The surface this binder covers is mostly strands, including an arginine-rich stretch and a largely hydrophobic patch, along with nearby loops. It belongs to the target, bacterial ribosome hibernation promoting factor.

Target sequence: MQISVTFRHIEPSEALKNYITDRLKKFKRYLDGPVEAHVVLGLEKFRHLADVTINSNGRIIKGREENTDMYAAIDLVMDKIDMQLKRVRDKLRDKGDRSRPAAAIPPAEGPPAPQVRRRRVEVPAFQVNDAVELLQKGGQEVLVFTDVATGGLKVLYRRQDGALQLVEPDLG

Starting minibinder, 76 residues: GFKRDIYDFPPGTLLPEVASFLGKKFEGYDVELLDESVNIKIFIAKRDGAIFLIIVAKLGDFYRVTVVLLKPPPNQ

All structures and binding changes here are a computer model's predictions, not laboratory observations. Changes are always made in the binder, and three-letter names denote target residues unless marked as the binder's.

## Mutant 1: position 35

Q: Aspartate 35 hydrogen-bonds to Tyr157 and rests against it. Does changing aspartate 35 to asparagine make a better or a worse binder?

A: Neither; predicted binding stays comparable, and the start remains the running best. Asparagine keeps the packing without the hydrogen bond, suggesting that bond matters little.

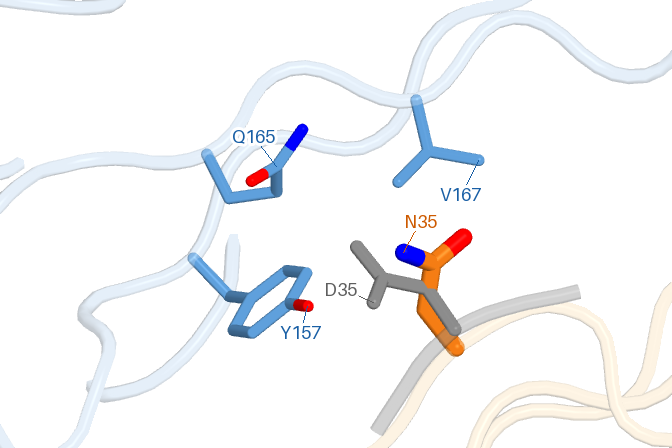
Aspartate 35 to asparagine, with the old side chain gray, the new one orange, and target residues Tyr157, Gln165 and Val167 blue. Throughout, dashed lines are the polar contacts of just the one model drawn; the text goes by what most predictions agree on, which may be fewer bonds.

## Mutant 2: position 37

Q: Serine 37, in the second strand, only grazes Tyr157. Does changing serine 37 to aspartate retain, exceed or fall short of the running best's binding?

A: It far exceeds it in the prediction and is carried forward. Aspartate lies against Tyr157 and Arg159, forms a salt bridge with the latter and hydrogen-bonds to the Gln160 backbone. Pairing opposite charges probably explains much of the gain.

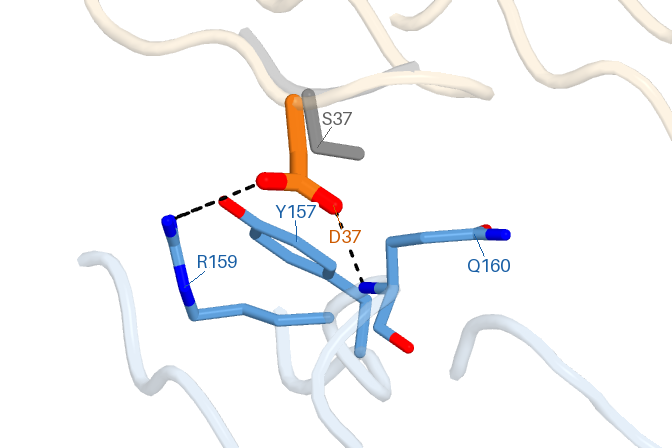
Serine 37 to aspartate, beside Tyr157, Arg159 and Gln160.

## Mutant 3: position 3

Q: Lysine 3, in the first strand, touches Arg120 and forms a salt bridge with Glu122. What does changing lysine 3 to arginine do to affinity?

A: It leaves predicted affinity about the same, so lysine stays. Arginine touches both residues without the salt bridge, which appears dispensable.

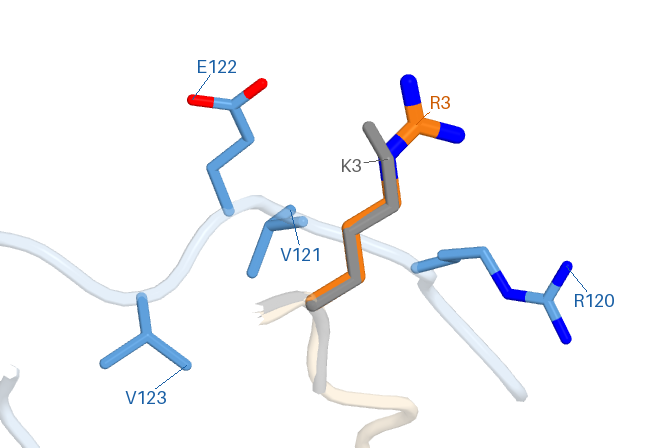
Lysine 3 to arginine, near Arg120 and Glu122.

## Mutant 4: positions 10, 48 and 55

Q: Loop proline 10 meets Pro114 and Gln115, loop aspartate 48 has no lasting target contact, and fourth-strand isoleucine 55 touches Val155. Does a mutant changing proline 10 to glutamate, aspartate 48 to asparagine and isoleucine 55 to valine outperform the running best?

A: No; computed binding is on par, and none is kept. Glutamate makes a backbone hydrogen bond with Gln115 but leaves Pro114, perhaps an even trade. Valine still reaches Val155.

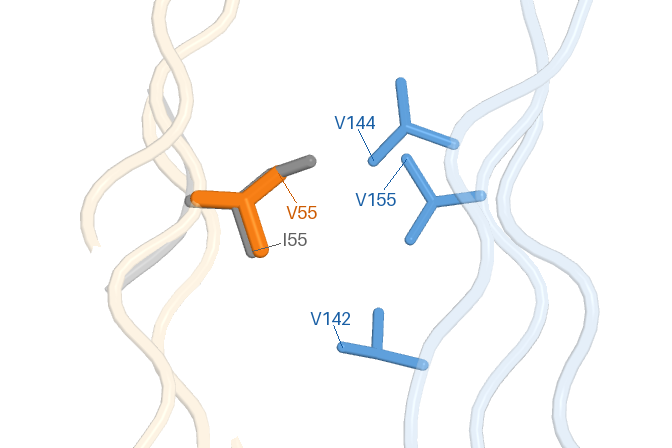
Isoleucine 55 to valine, with Val142, Val144 and Val155.

## Mutant 5: positions 2, 16 and 55

Q: Phenylalanine 2 bonds to the Val123 backbone and touches Val123 and Leu153, helix proline 16 meets Thr68, and isoleucine 55 meets Val155. Would you keep or drop a mutant changing phenylalanine 2 to tyrosine, proline 16 to glutamate and isoleucine 55 to valine?

A: Either way; modelled binding hardly shifts, and the running best stands. Tyrosine and valine preserve the old contacts, while glutamate adds a backbone hydrogen bond to Arg47 without evident benefit.

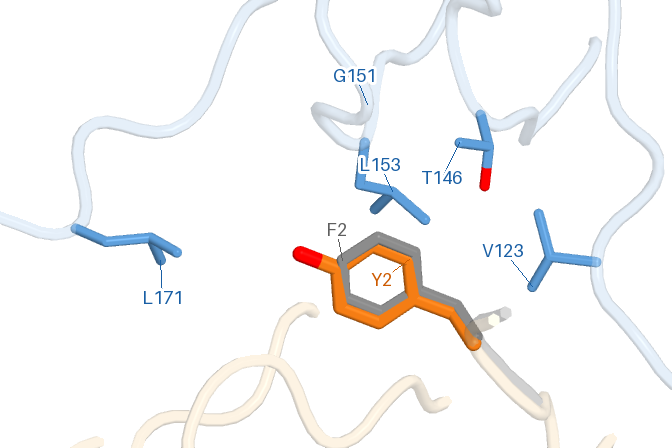
Phenylalanine 2 to tyrosine, near Val123, Leu153 and Leu171.

## Mutant 6: positions 30, 33 and 35

Q: Along the second strand, aspartate 30 hydrogen-bonds to His9, leucine 33 brushes His9, Leu43 and His48, and aspartate 35 bonds to Tyr157 and touches Val167. Does changing aspartate 30 to glutamate, leucine 33 to glycine and aspartate 35 to glutamate make a better or a worse binder?

A: A worse one, by prediction, so it is dropped. Glycine makes backbone bonds with His9 and Glu11, and glutamate 35 holds Tyr157, but glutamate 30 loses His9. Binder Asp37 also loses its salt bridge to Arg159. That loss, or glycine loosening the strand, may be responsible.

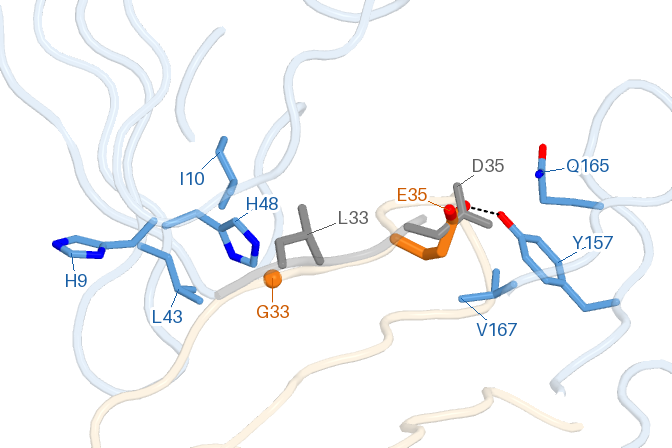
Leucine 33 to glycine and aspartate 35 to glutamate, with His9, Leu43, His48, Tyr157 and Val167.

## Mutant 7: positions 7, 19 and 43

Q: First-strand tyrosine 7 lies on Val116 and Arg118, helix alanine 19 on Phe46, and third-strand phenylalanine 43 on Leu43 and Phe46. Does changing tyrosine 7 to leucine, alanine 19 to serine and phenylalanine 43 to tryptophan retain, exceed or fall short of the running best's binding?

A: It exceeds it in the model, and all three are carried forward. Leucine keeps tyrosine's partners, serine touches Leu43, and tryptophan rests on Phe46. The broader ring may cover Phe46 better, but no single change can be credited.

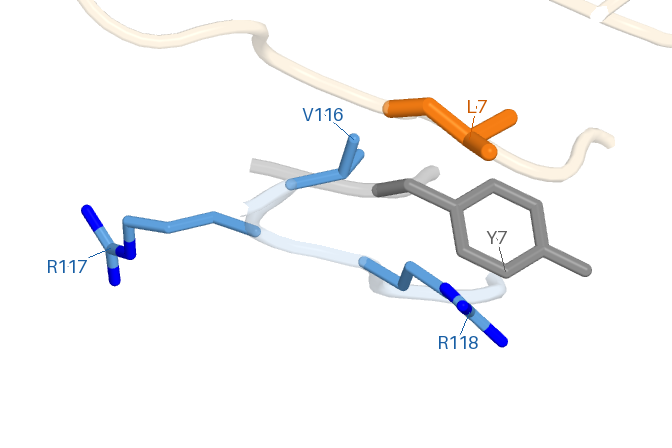
Tyrosine 7 to leucine, beside Val116, Arg117 and Arg118.

## Mutant 8: position 16

Q: Proline 16 now touches Ile10 and His48, with a backbone hydrogen bond to the latter. What does changing proline 16 to phenylalanine do to affinity?

A: It reduces predicted affinity, so proline stays. Phenylalanine keeps Ile10 and the bond, and reaches Leu16, Met70 and Tyr71. These added contacts do not explain the decline; perhaps the bulky ring disturbs how the helix sits.

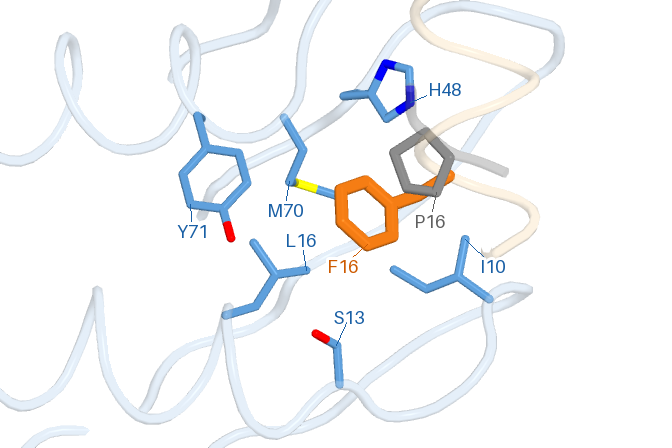
Proline 16 to phenylalanine, among Ile10, Leu16, His48, Met70 and Tyr71.

## Mutant 9: position 4

Q: Arginine 4 pairs backbones with Val121 and leans on Val121 and Val123. Is it correct that the arginine 4 to alanine mutant outperforms the running best?

A: Correct; it is predicted to bind better and becomes the running best. Alanine keeps only the backbone bond, and binder Ile6 now reaches Val121. Removing a long, charged side chain plausibly suits these hydrophobic valines.

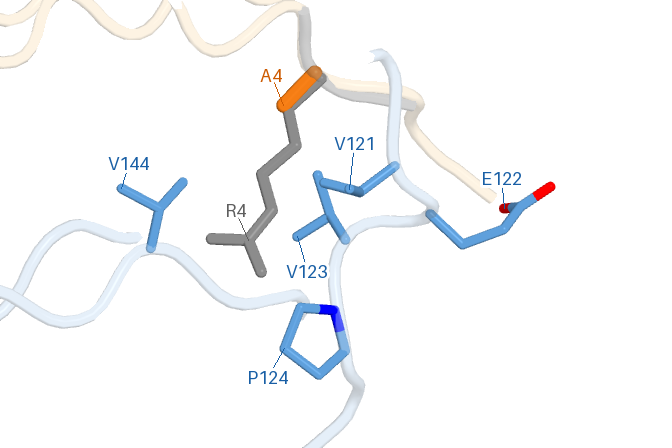
Arginine 4 to alanine, near Val121, Val123 and Val144.

## Mutant 10: position 51

Q: Isoleucine 51, in the fourth strand, contacts Leu171. Would you keep or drop the isoleucine 51 to methionine mutant?

A: Either way; expected binding barely moves, and isoleucine stays. Methionine also meets Leu171, so either hydrophobic side chain seems to serve.

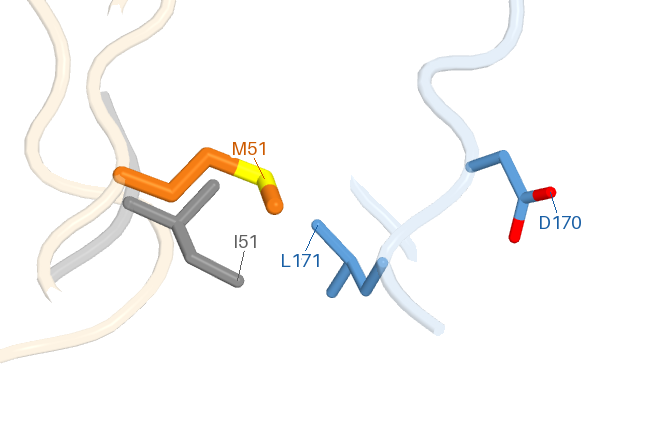
Isoleucine 51 to methionine, beside Asp170 and Leu171.

## Mutant 11: position 3

Q: Lysine 3 lies against Arg120 and its salt-bridge partner Glu122. Does changing lysine 3 to histidine make a better or a worse binder?

A: Neither; computed binding is comparable, and lysine remains. Histidine touches both without the bridge, again suggesting that packing suffices here.

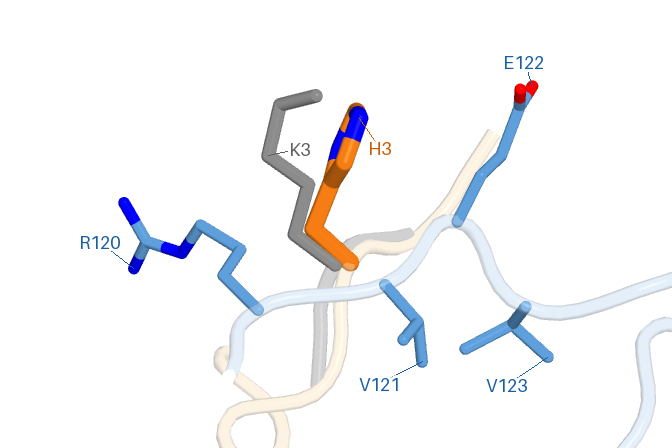
Lysine 3 to histidine, near Arg120 and Glu122.

## Mutant 12: position 55

Q: Isoleucine 55 rests on Val155. Does changing isoleucine 55 to valine alone retain, exceed or fall short of the running best's binding?

A: It retains it in the prediction, and the running best stands. Valine still contacts Val155, so isoleucine's extra carbon seems unnecessary.

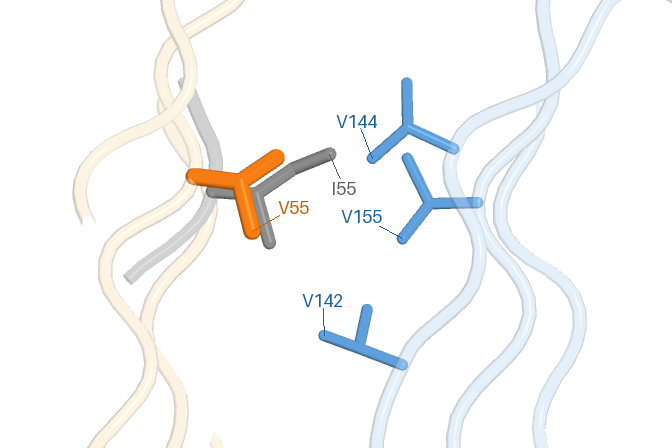
Isoleucine 55 to valine, near Val142, Val144 and Val155.

## Mutant 13: position 10

Q: Proline 10 sits against Pro114 and Gln115. What does changing proline 10 to aspartate do to affinity?

A: It leaves modelled affinity essentially alone, so proline stays. Like glutamate earlier, aspartate exchanges the Pro114 contact for a backbone bond with Gln115, and the effects may cancel.

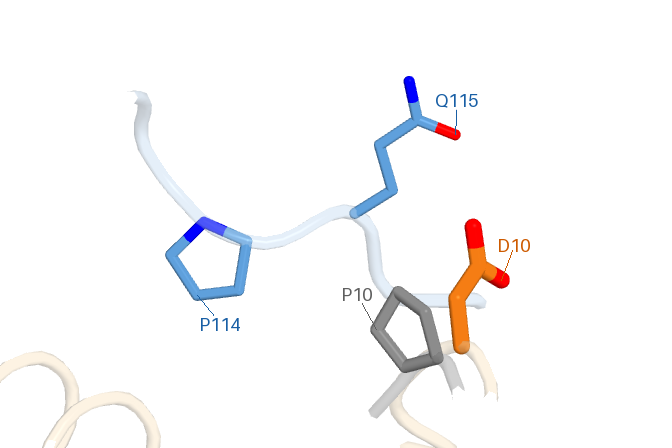
Proline 10 to aspartate, beside Pro114 and Gln115.

## Mutant 14: positions 5, 6 and 22

Q: Aspartate 5 forms salt bridges with Arg118 and Arg120, isoleucine 6 pairs backbones with Arg119 and touches Val121, and helix leucine 22 meets Phe46. Does a mutant changing aspartate 5 to tryptophan, isoleucine 6 to tyrosine and leucine 22 to glutamate outperform the running best?

A: No; it is predicted to underperform by a wide margin and is dropped. Tyrosine keeps isoleucine's contacts, but tryptophan lies on Arg119 and Arg120 without salt bridges, and glutamate leaves Phe46. The binder shifts, and its Phe2 loses Val123. Lost charge pairing and lost hydrophobic contact may both contribute.

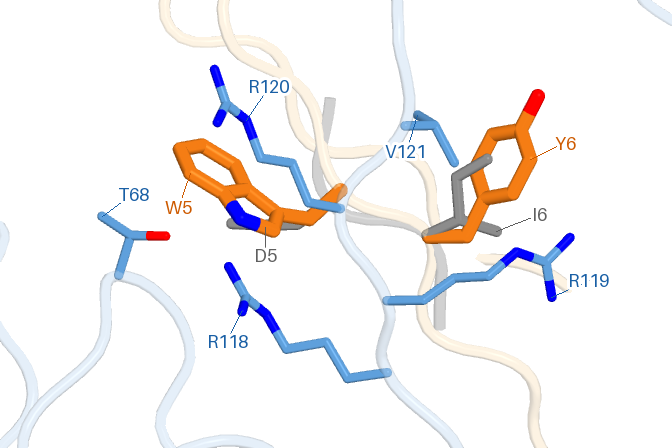
Isoleucine 6 to tyrosine and aspartate 5 to tryptophan, near Arg118, Arg119, Arg120 and Val121, with the old binder laid onto the new pose.

## Mutant 15: positions 7, 16 and 19

Q: Leucine 7 touches Val116 and Arg118, proline 16 now skims Ile10, Leu16 and His48, and serine 19 brushes Leu43, Phe46, His48 and Thr68. Would you keep or drop a mutant changing leucine 7 to tyrosine, proline 16 to phenylalanine and serine 19 to alanine?

A: Drop it; predicted binding suffers. Tyrosine keeps leucine's partners, phenylalanine reaches Leu16, His48, Met70 and Tyr71, and alanine meets Leu43. Binder Asp8 loses its backbone bond with Arg117. Phenylalanine is a likely contributor, having fared poorly alone, though the two reversions may also matter.

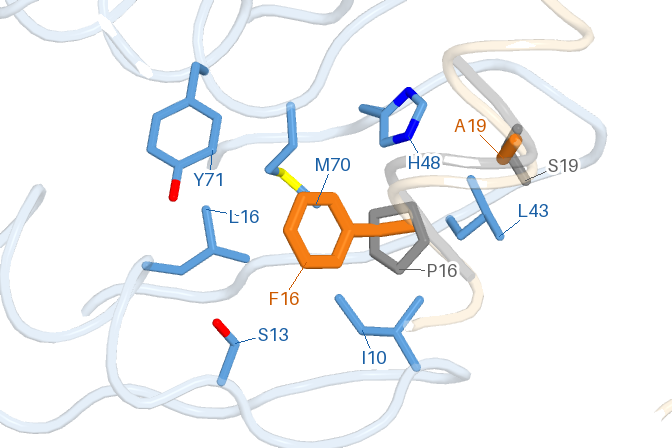
Proline 16 to phenylalanine and serine 19 to alanine, among Leu16, Leu43, His48, Met70 and Tyr71.

## What the target wants

The best design overall is mutant 9: GFKADILDFPPGTLLPEVSSFLGKKFEGYDVELLDEDVNIKIWIAKRDGAIFLIIVAKLGDFYRVTVVLLKPPPNQ

It carries arginine 4 to alanine, tyrosine 7 to leucine, alanine 19 to serine, serine 37 to aspartate and phenylalanine 43 to tryptophan. It is predicted to bind far better than the start, with a confidently modelled interface.

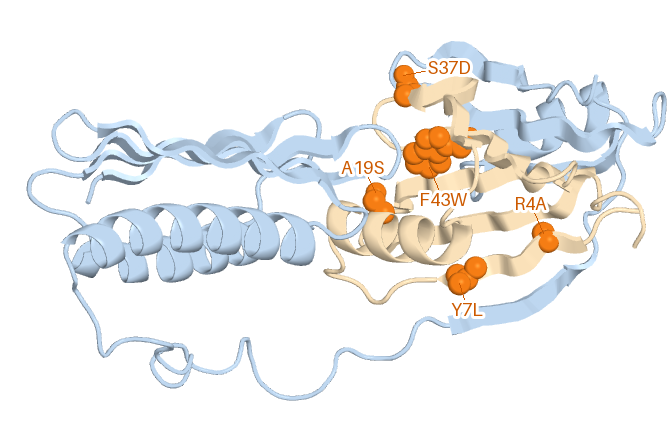
The final complex, with the target pale blue, the binder pale orange and side chains that differ from the start as orange spheres.

The predictions favor a binder whose positions 2, 4, 6 and 8 pair backbones with the target from Val123 to Arg117, with a small side chain at 4. They favor acidic residues facing arginines: aspartate at 37 for Arg159, and probably at 5 for Arg118 and Arg120.

In the favored model, hydrophobic side chains at binder positions 22, 43 and 54 cover Phe46, while those at 40, 42, 53, 55 and 70 cover the patch around Leu153, Val155 and Tyr157. Leucine 7, serine 19 and tryptophan 43 are favored as a set, and positions 3, 10, 51 and 55 tolerate the alternatives tried.

The predictions argue against phenylalanine at 16, and against combinations that put glycine in the second strand while lengthening its aspartates, or that strip the charge from position 5 while placing one beside Phe46.